The target was NADH dehydrogenase [ubiquinone] 1 alpha subcomplex assembly factor 3, from Boreoeutheria.

Target sequence: MYQRTRISLLQHEASPAMYIDSYNSRGFVINGNRVFGPCALLPNSMVQWNVGSHQDITEDSFSLFWMLEPRIEIVVVGTGNKIERLHPYVLQAMRKRGIAVEVQDTPNACATFNFLCHEGRVTGAALIPPPGHSSLTHVGPSAA

Starting minibinder sequence: SKKEEILRLQAEIRELEKRFPPFTLIYPSAEEIDKMSEEELEREIEILKQYVRAKERLIEEKQ

Co-folded model of the target and the binder:
């Protein structure tokens, strides 16, 4: 049985973990990179998340989170300026695959993602930009 | 070369994304690729291969 290779461990230790720097109504700054619109964060990559609102979220909107290595322990979902419910089928699909889902408003979701990553959890995120002004808001500490 | 393999994988992913649009991968620029070390290139290739496998699994699930 192989441990994760030294190359993988060096990447985790030598390269920056995913970190959300700031957000505004148009998107996010993540590891210094500007991402426009909704996005999904995976342990090793960023993707555009092609949903318009929390109402567009389906089981397919999360499928990539269970298809990749390393296995994701938890996905933090930011539904915009306030917490919105996800379809029960989405939560059931994630539960079936052993992935916890934490749904928050996007400002809190950003802070929670940063916190969980800093704690060493293998964490994903699915984030919708909150409405509001175009000035970037820096992510503060999580209440957690 | 590893840079050429990255470009081929990106093209393959773009074709797959037309069929399964929930996610669109964010790519490094050509300039960023040119600056990558051999280790960084290998890591990028592995990430892209994982993404291809993920999209292929999604195709299989929908059959």
């Amino acid at each position: 049985m192989y441990q994760r290779t030294r190359i993988s461990l060096l990447q985790h230790e030598a390269s920056p973990a995913m970190y959300i720097d700031s957000y505004n109504s148009r998107g996010f700054v993540i590891n210094g990179n500007r991402v426009f619109g909704p996005c999904a964060l995976l342990p090793n990559s960023m993707v555009q998340w092609n949903v318009g609102s929390h109402q567009d979220i389906t089981e397919d909107s999360f499928s990539l989170f269970w298809m990749l290595e390393p296995r994701i322990e938890i996905v933090v979902v930011g539904t915009g300026n306030k917490i919105e419910r996800l379809h029960p089928y989405v939560l059931q699909a994630m539960r079936k695959r052993g992935i916890a889902v934490e749904v928050q408003d996007t400002p809190n979701a950003c802070a929670t993602f940063n916190f969980l990553c800093h704690e060493g959890r293998v964490t994903g995120a699915a984030l919708i930009p909150p409405p509001g002004h175009s000035s970037l808001t820096h992510v503060g500490p999580s209440a957690a | 070369s590893k840079k050429e393999e990255i470009l081929r994988l990106q093209a393959e992913i773009r074709e797959l994304e037309k069929r399964f649009p929930p996610f669109t991968l964010i790519y490094p620029s050509a300039e960023e690729i040119d600056k990558m070390s051999e280790e960084e290139l290998e890591r990028e290739i592995e990430i892209l291969k994982q993404y291809v496998r993920a999209k292929e699994r999604l195709i299989e699930e929908k059959q």

All structures and effects on binding reported here came from computation, and none was measured in an experiment.

The first design carried Arg43→Gln in the binder's third helix, and predicted affinity was essentially unchanged. Arg43 had rested against target Gln11. The glutamine could not be placed reliably, so its contacts were uncertain, and the starting design remained the running best.

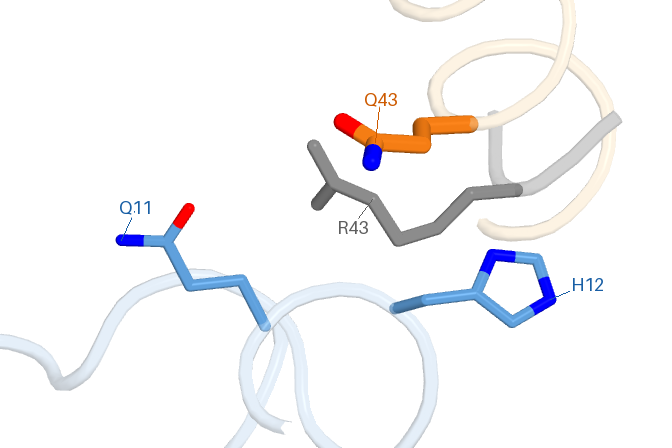
Arg43→Gln near target Gln11 and His12, with the old side chain in gray, the new one in orange and target residues in blue. Throughout, dashed lines are the polar contacts of just the one model drawn; a bond that most other predictions lack is treated as absent in the text.

Pro22→His, in the loop before the binder's strand, increased predicted affinity and became the running best. Like proline, histidine formed a backbone hydrogen bond with target Asn50 and lay against target Asp60. These unchanged contacts did not explain the gain, although a polar ring could plausibly suit the neighboring carboxylate.

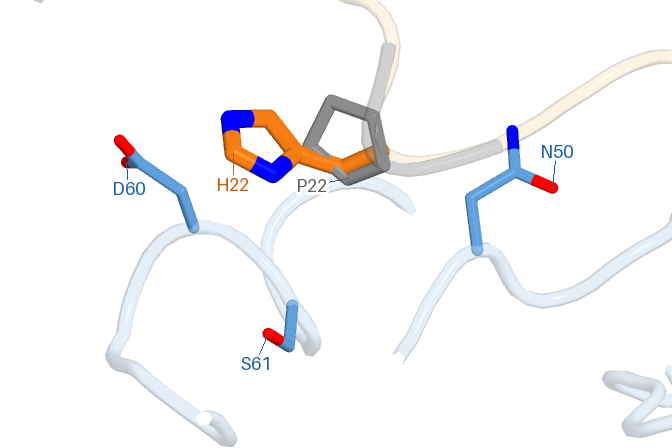
Pro22→His with target Asn50, Asp60 and Ser61.

Predicted affinity held steady with Phe23→Ile, in the strand, and the mutation was not kept. Phenylalanine had contacted target Ala40, Val47, Trp49, Ser61, Phe62 and Leu64. Isoleucine retained Val47, Trp49 and Leu64 and added Phe65, while binder Thr24 lost its packing with target Gln48. Covering the main hydrophobic residues apparently sufficed to match phenylalanine.

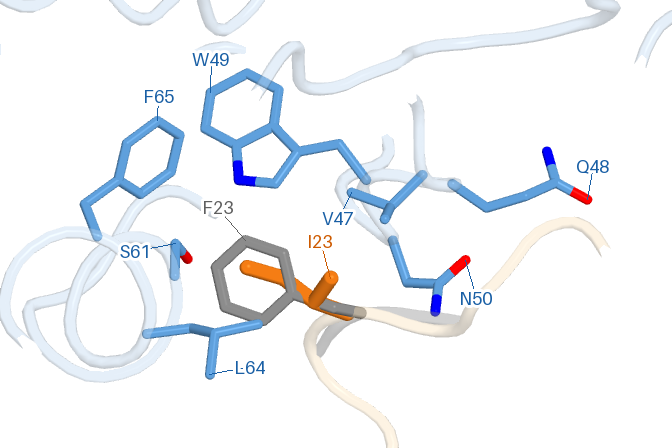
Phe23→Ile with target Val47, Trp49, Ser61, Leu64 and Phe65.

Leu25→Phe, also in the strand, made no appreciable difference to predicted affinity and was set aside. Leucine had only grazed target Met46 and Val47. The ring sat more firmly against Val47, and binder Glu61 gained contact with target Met67, but neither brought a net benefit.

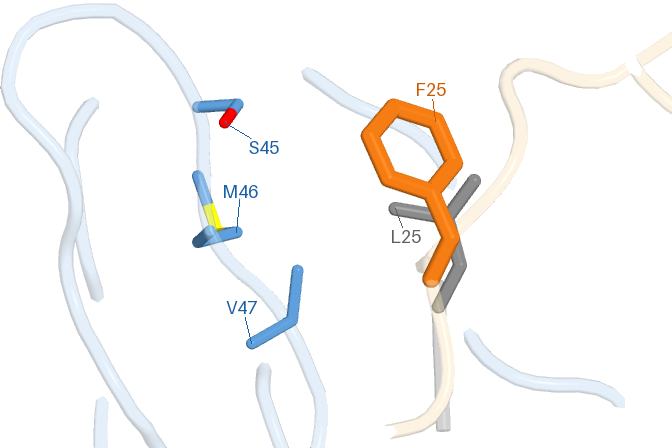
Leu25→Phe with target Ser45, Met46 and Val47.

With Phe23→Tyr, predicted affinity increased. Tyrosine kept the contacts with target Val47, Trp49, Ser61 and Leu64 and added hydrogen bonds to Ser63 and the Leu64 backbone. Contacts with Ala40 and Phe62 were lost, as was the packing of binder Thr24 with target Gln48. The hydroxyl probably satisfied polar groups at the edge of a hydrophobic site that the ring still filled. This design, with His22 and Tyr23, became the running best.

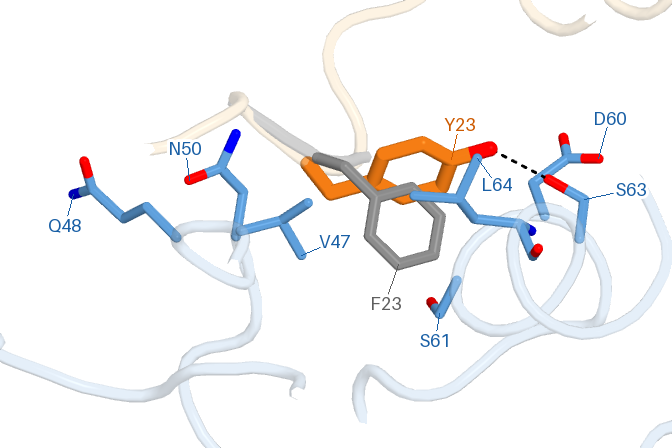
Phe23→Tyr with target Val47, Ser61, Ser63 and Leu64.

Leu25→Thr caused a large decrease in predicted affinity. Leucine had lightly touched target Ser45, Met46 and Val47, whereas threonine only brushed Val47. Binder Ile26 lost its backbone hydrogen bond with target Met46, and binder Tyr23 its bond to target Ser63. New contacts from binder Tyr51 to target Leu42 and Ser45 did not compensate. Leucine may therefore have mattered mainly by holding the strand in position.

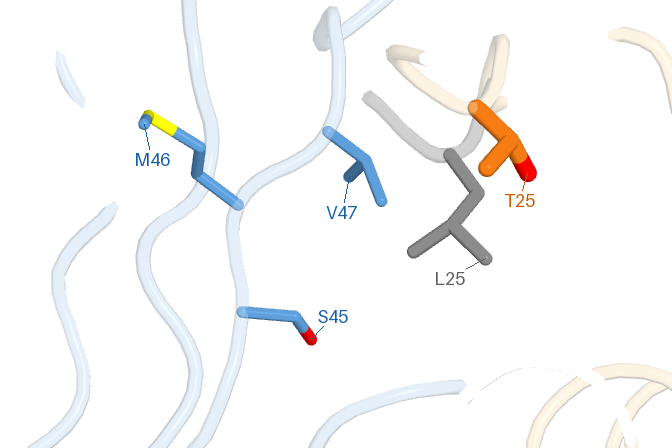
Leu25→Thr with target Ser45, Met46 and Val47.

Predicted affinity also decreased sharply with Tyr23→Arg. No dependable placement was obtained for arginine, so its contacts were unknown. A charged side chain was presumably ill suited to the site lined by target Val47, Trp49 and Leu64, which had accepted phenylalanine, isoleucine and tyrosine.

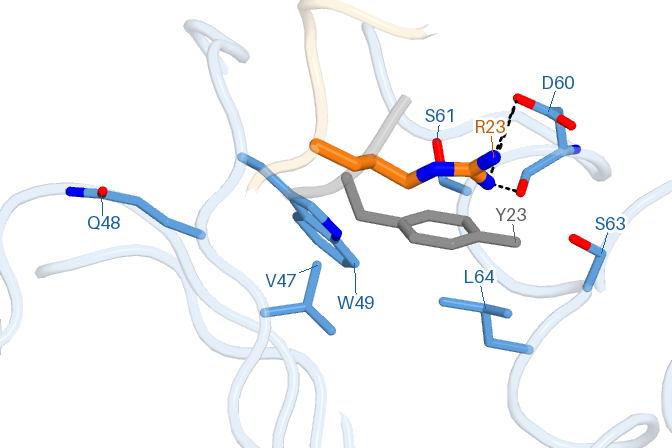
Tyr23→Arg with target Val47, Trp49, Ser61, Ser63 and Leu64.

The Leu25→Trp design showed a decrease in predicted affinity. Tryptophan pressed against target Ser45 and Val47 more fully than leucine had, and binder Tyr23 and Leu58 gained contacts with target Ala40 and Leu64, respectively. However, the same two hydrogen bonds were lost as with threonine. The position seemed to tolerate leucine or phenylalanine, while a smaller polar residue or a still larger ring disturbed the strand pairing.

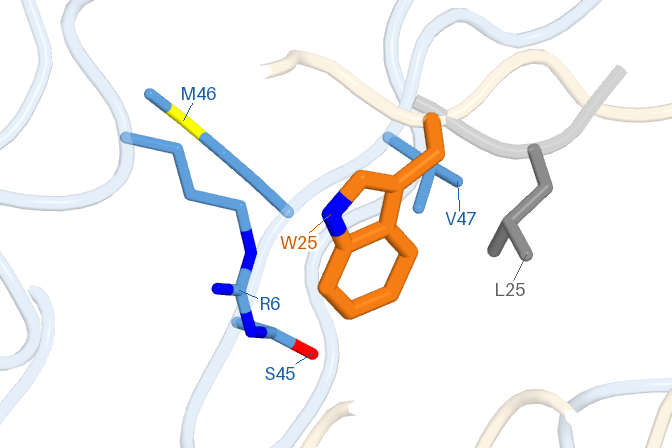
Leu25→Trp with target Ser45, Met46 and Val47.

Ala54→Ile, in the third helix, decreased predicted affinity substantially. Alanine had contacted target Met67. Isoleucine reached Leu64 as well, but the binder shifted: its Ile26 lost both the backbone bond to target Met46 and contact with Gln48, and its Ile47 parted from target Asn44. The extra bulk probably prevented the helix and strand from seating together.

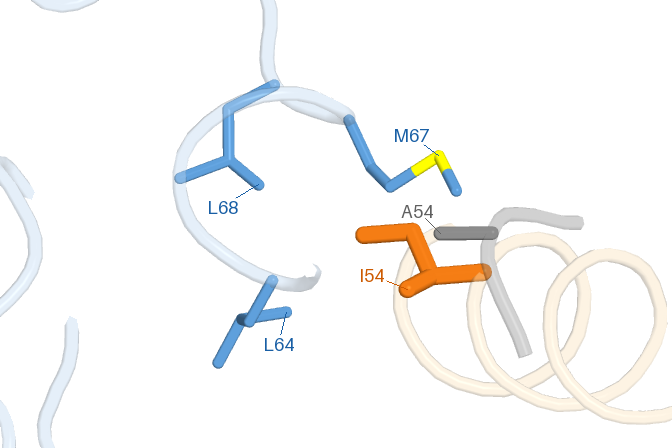
Ala54→Ile with target Leu64, Met67 and Leu68.

Predicted affinity decreased with His22→Leu. Leucine preserved the backbone bond to target Asn50 and the contact with Asp60, but binder Phe20 lost contact with target Asp60, and binder Leu58 with target Ser63. Histidine had now outperformed two nonpolar residues, consistent with a preference for a polar partner beside the aspartate.

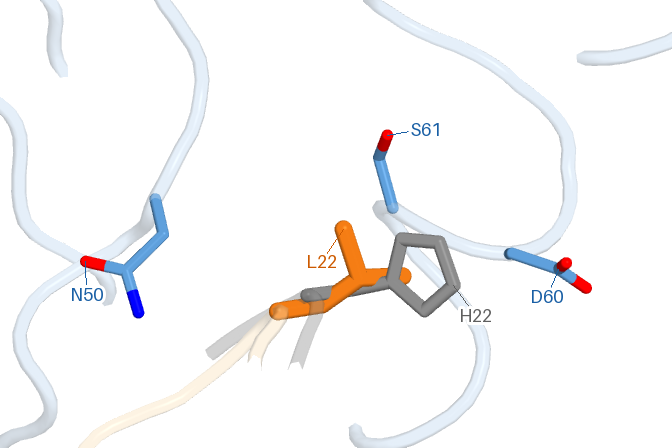
His22→Leu with target Asn50, Asp60 and Ser61.

A large decrease in predicted affinity followed Ile26→Arg, just beyond the strand. Isoleucine had nestled among target Val35, Met46, Val47 and Gln48 while pairing with the Met46 backbone. Arginine kept only side-chain contact with Met46 and formed a hydrogen bond to the Arg34 backbone. Binder Thr24 regained contact with target Gln48, but binder Tyr23 lost its bond to target Ser63. One new polar contact seemed a poor exchange for hydrophobic burial and backbone pairing.

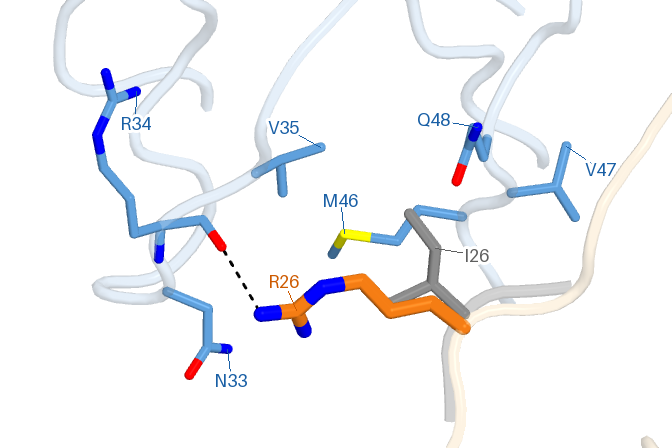
Ile26→Arg with target Arg34, Val35, Met46, Val47 and Gln48.

Tyr51→Arg, in the third helix, markedly decreased predicted affinity. Tyrosine had lain against target Leu64, and the position of the arginine remained unresolved. Replacing an aromatic ring with a charge beside this nonpolar surface was a likely cause.

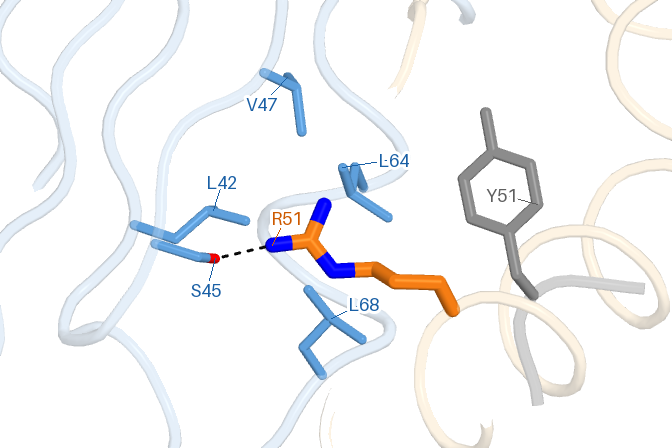
Tyr51→Arg with target Leu42, Ser45, Val47, Leu64 and Leu68.

For Ala54→Tyr, the decrease in predicted affinity was again large. Unlike the alanine beside target Met67, tyrosine could not be positioned with any certainty. Together with the isoleucine result, this suggested little room for a larger residue.

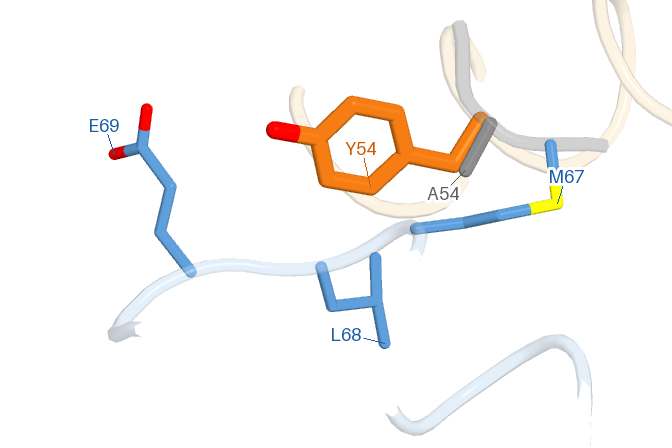
Ala54→Tyr with target Met67, Leu68 and Glu69.

Lys55→Ile, also in the third helix, produced a large increase in predicted affinity and became the running best. Lysine had made no consistent target contact, and isoleucine only skimmed target Leu64. Binder Thr24 recovered its packing with target Gln48, while binder Tyr23 lost its bond to target Ser63, suggesting that this bond was dispensable. These modest changes did not account for the size of the gain. Isoleucine may have supported the binder's own packing or removed a charge near a hydrophobic patch.

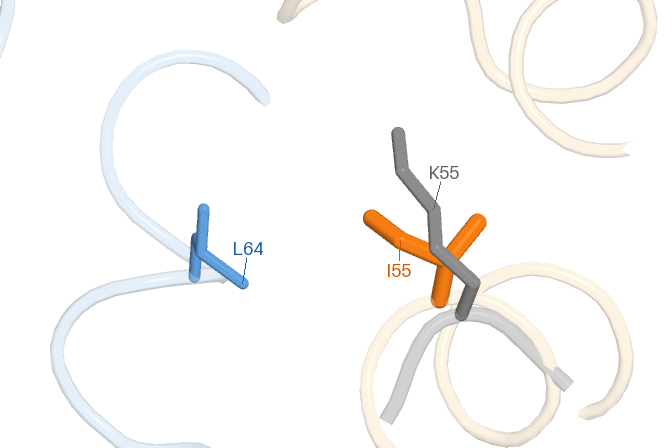
Lys55→Ile with target Leu64.

Thr24→Asn, in the strand, left predicted affinity about where it was and was not retained. Asparagine kept threonine's backbone bond with target Gln48 and its hydrogen bond to Asn50, but lost the packing with Gln48. Binder Lys62 gained packing with target Asp60. Either small polar residue appeared able to supply the hydrogen bonds.

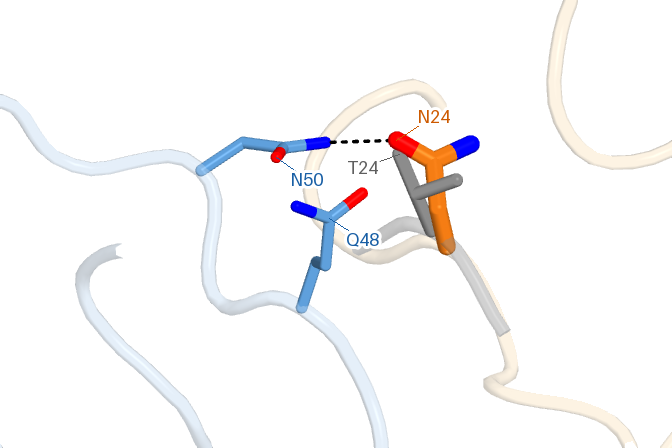
Thr24→Asn with target Gln48 and Asn50.

When Leu25→Phe was repeated on the running best, now containing Tyr23 and Ile55, predicted affinity again showed no clear change. The ring settled against target Ser45 in place of leucine's light contacts with Ser45, Met46 and Val47, and binder Ala54 gained contact with target Met67. Phenylalanine was thus tolerated in both backgrounds, and leucine was retained.

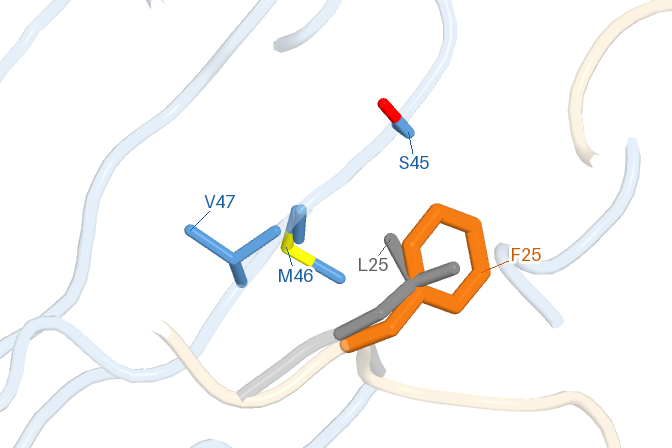
Leu25→Phe with target Ser45, Met46 and Val47.

The best design overall combined Pro22→His, Phe23→Tyr and Lys55→Ile. Its predicted affinity was far higher than that of the start, and its interface was modelled with confidence, including a hydrogen bond from binder His22 to target Asp60.

Final sequence: SKKEEILRLQAEIRELEKRFPHYTLIYPSAEEIDKMSEEELEREIEILKQYVRAIERLIEEKQ

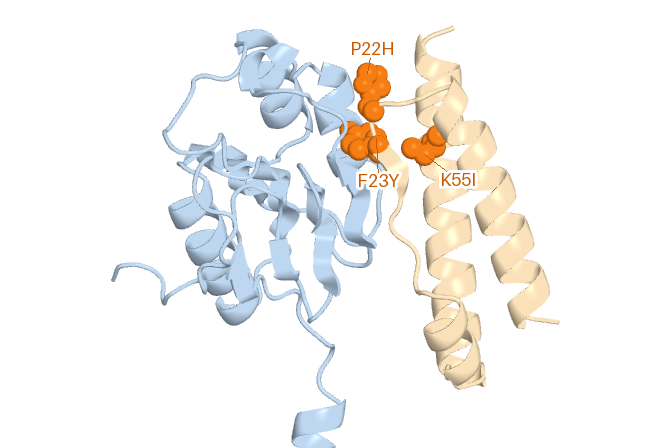
The final complex, with the target in pale blue, the binder in pale orange and the side chains that differ from the start as orange spheres.

Overall, the predictions favored a binder whose residues 22, 24 and 26 paired with the backbone of target Asn50, Gln48 and Met46. Position 23 needed a hydrophobic side chain against target Val47, Trp49 and Leu64, preferably tyrosine, which also reached the backbone of the target's Asp60–Leu64 helix. Isoleucine suited position 26, against target Val35 and Met46. Histidine was preferred at 22, threonine or asparagine served at 24, and leucine or phenylalanine at 25. On the helix facing target Leu64 and Met67, the favored residues were tyrosine at 51, a small alanine at 54 and isoleucine at 55. The predictions disfavored arginine at 23, 26 or 51, bulk at 54, leucine at 22, and threonine or tryptophan at 25. Added contacts did not pay off when they came at the cost of backbone pairing with target Met46.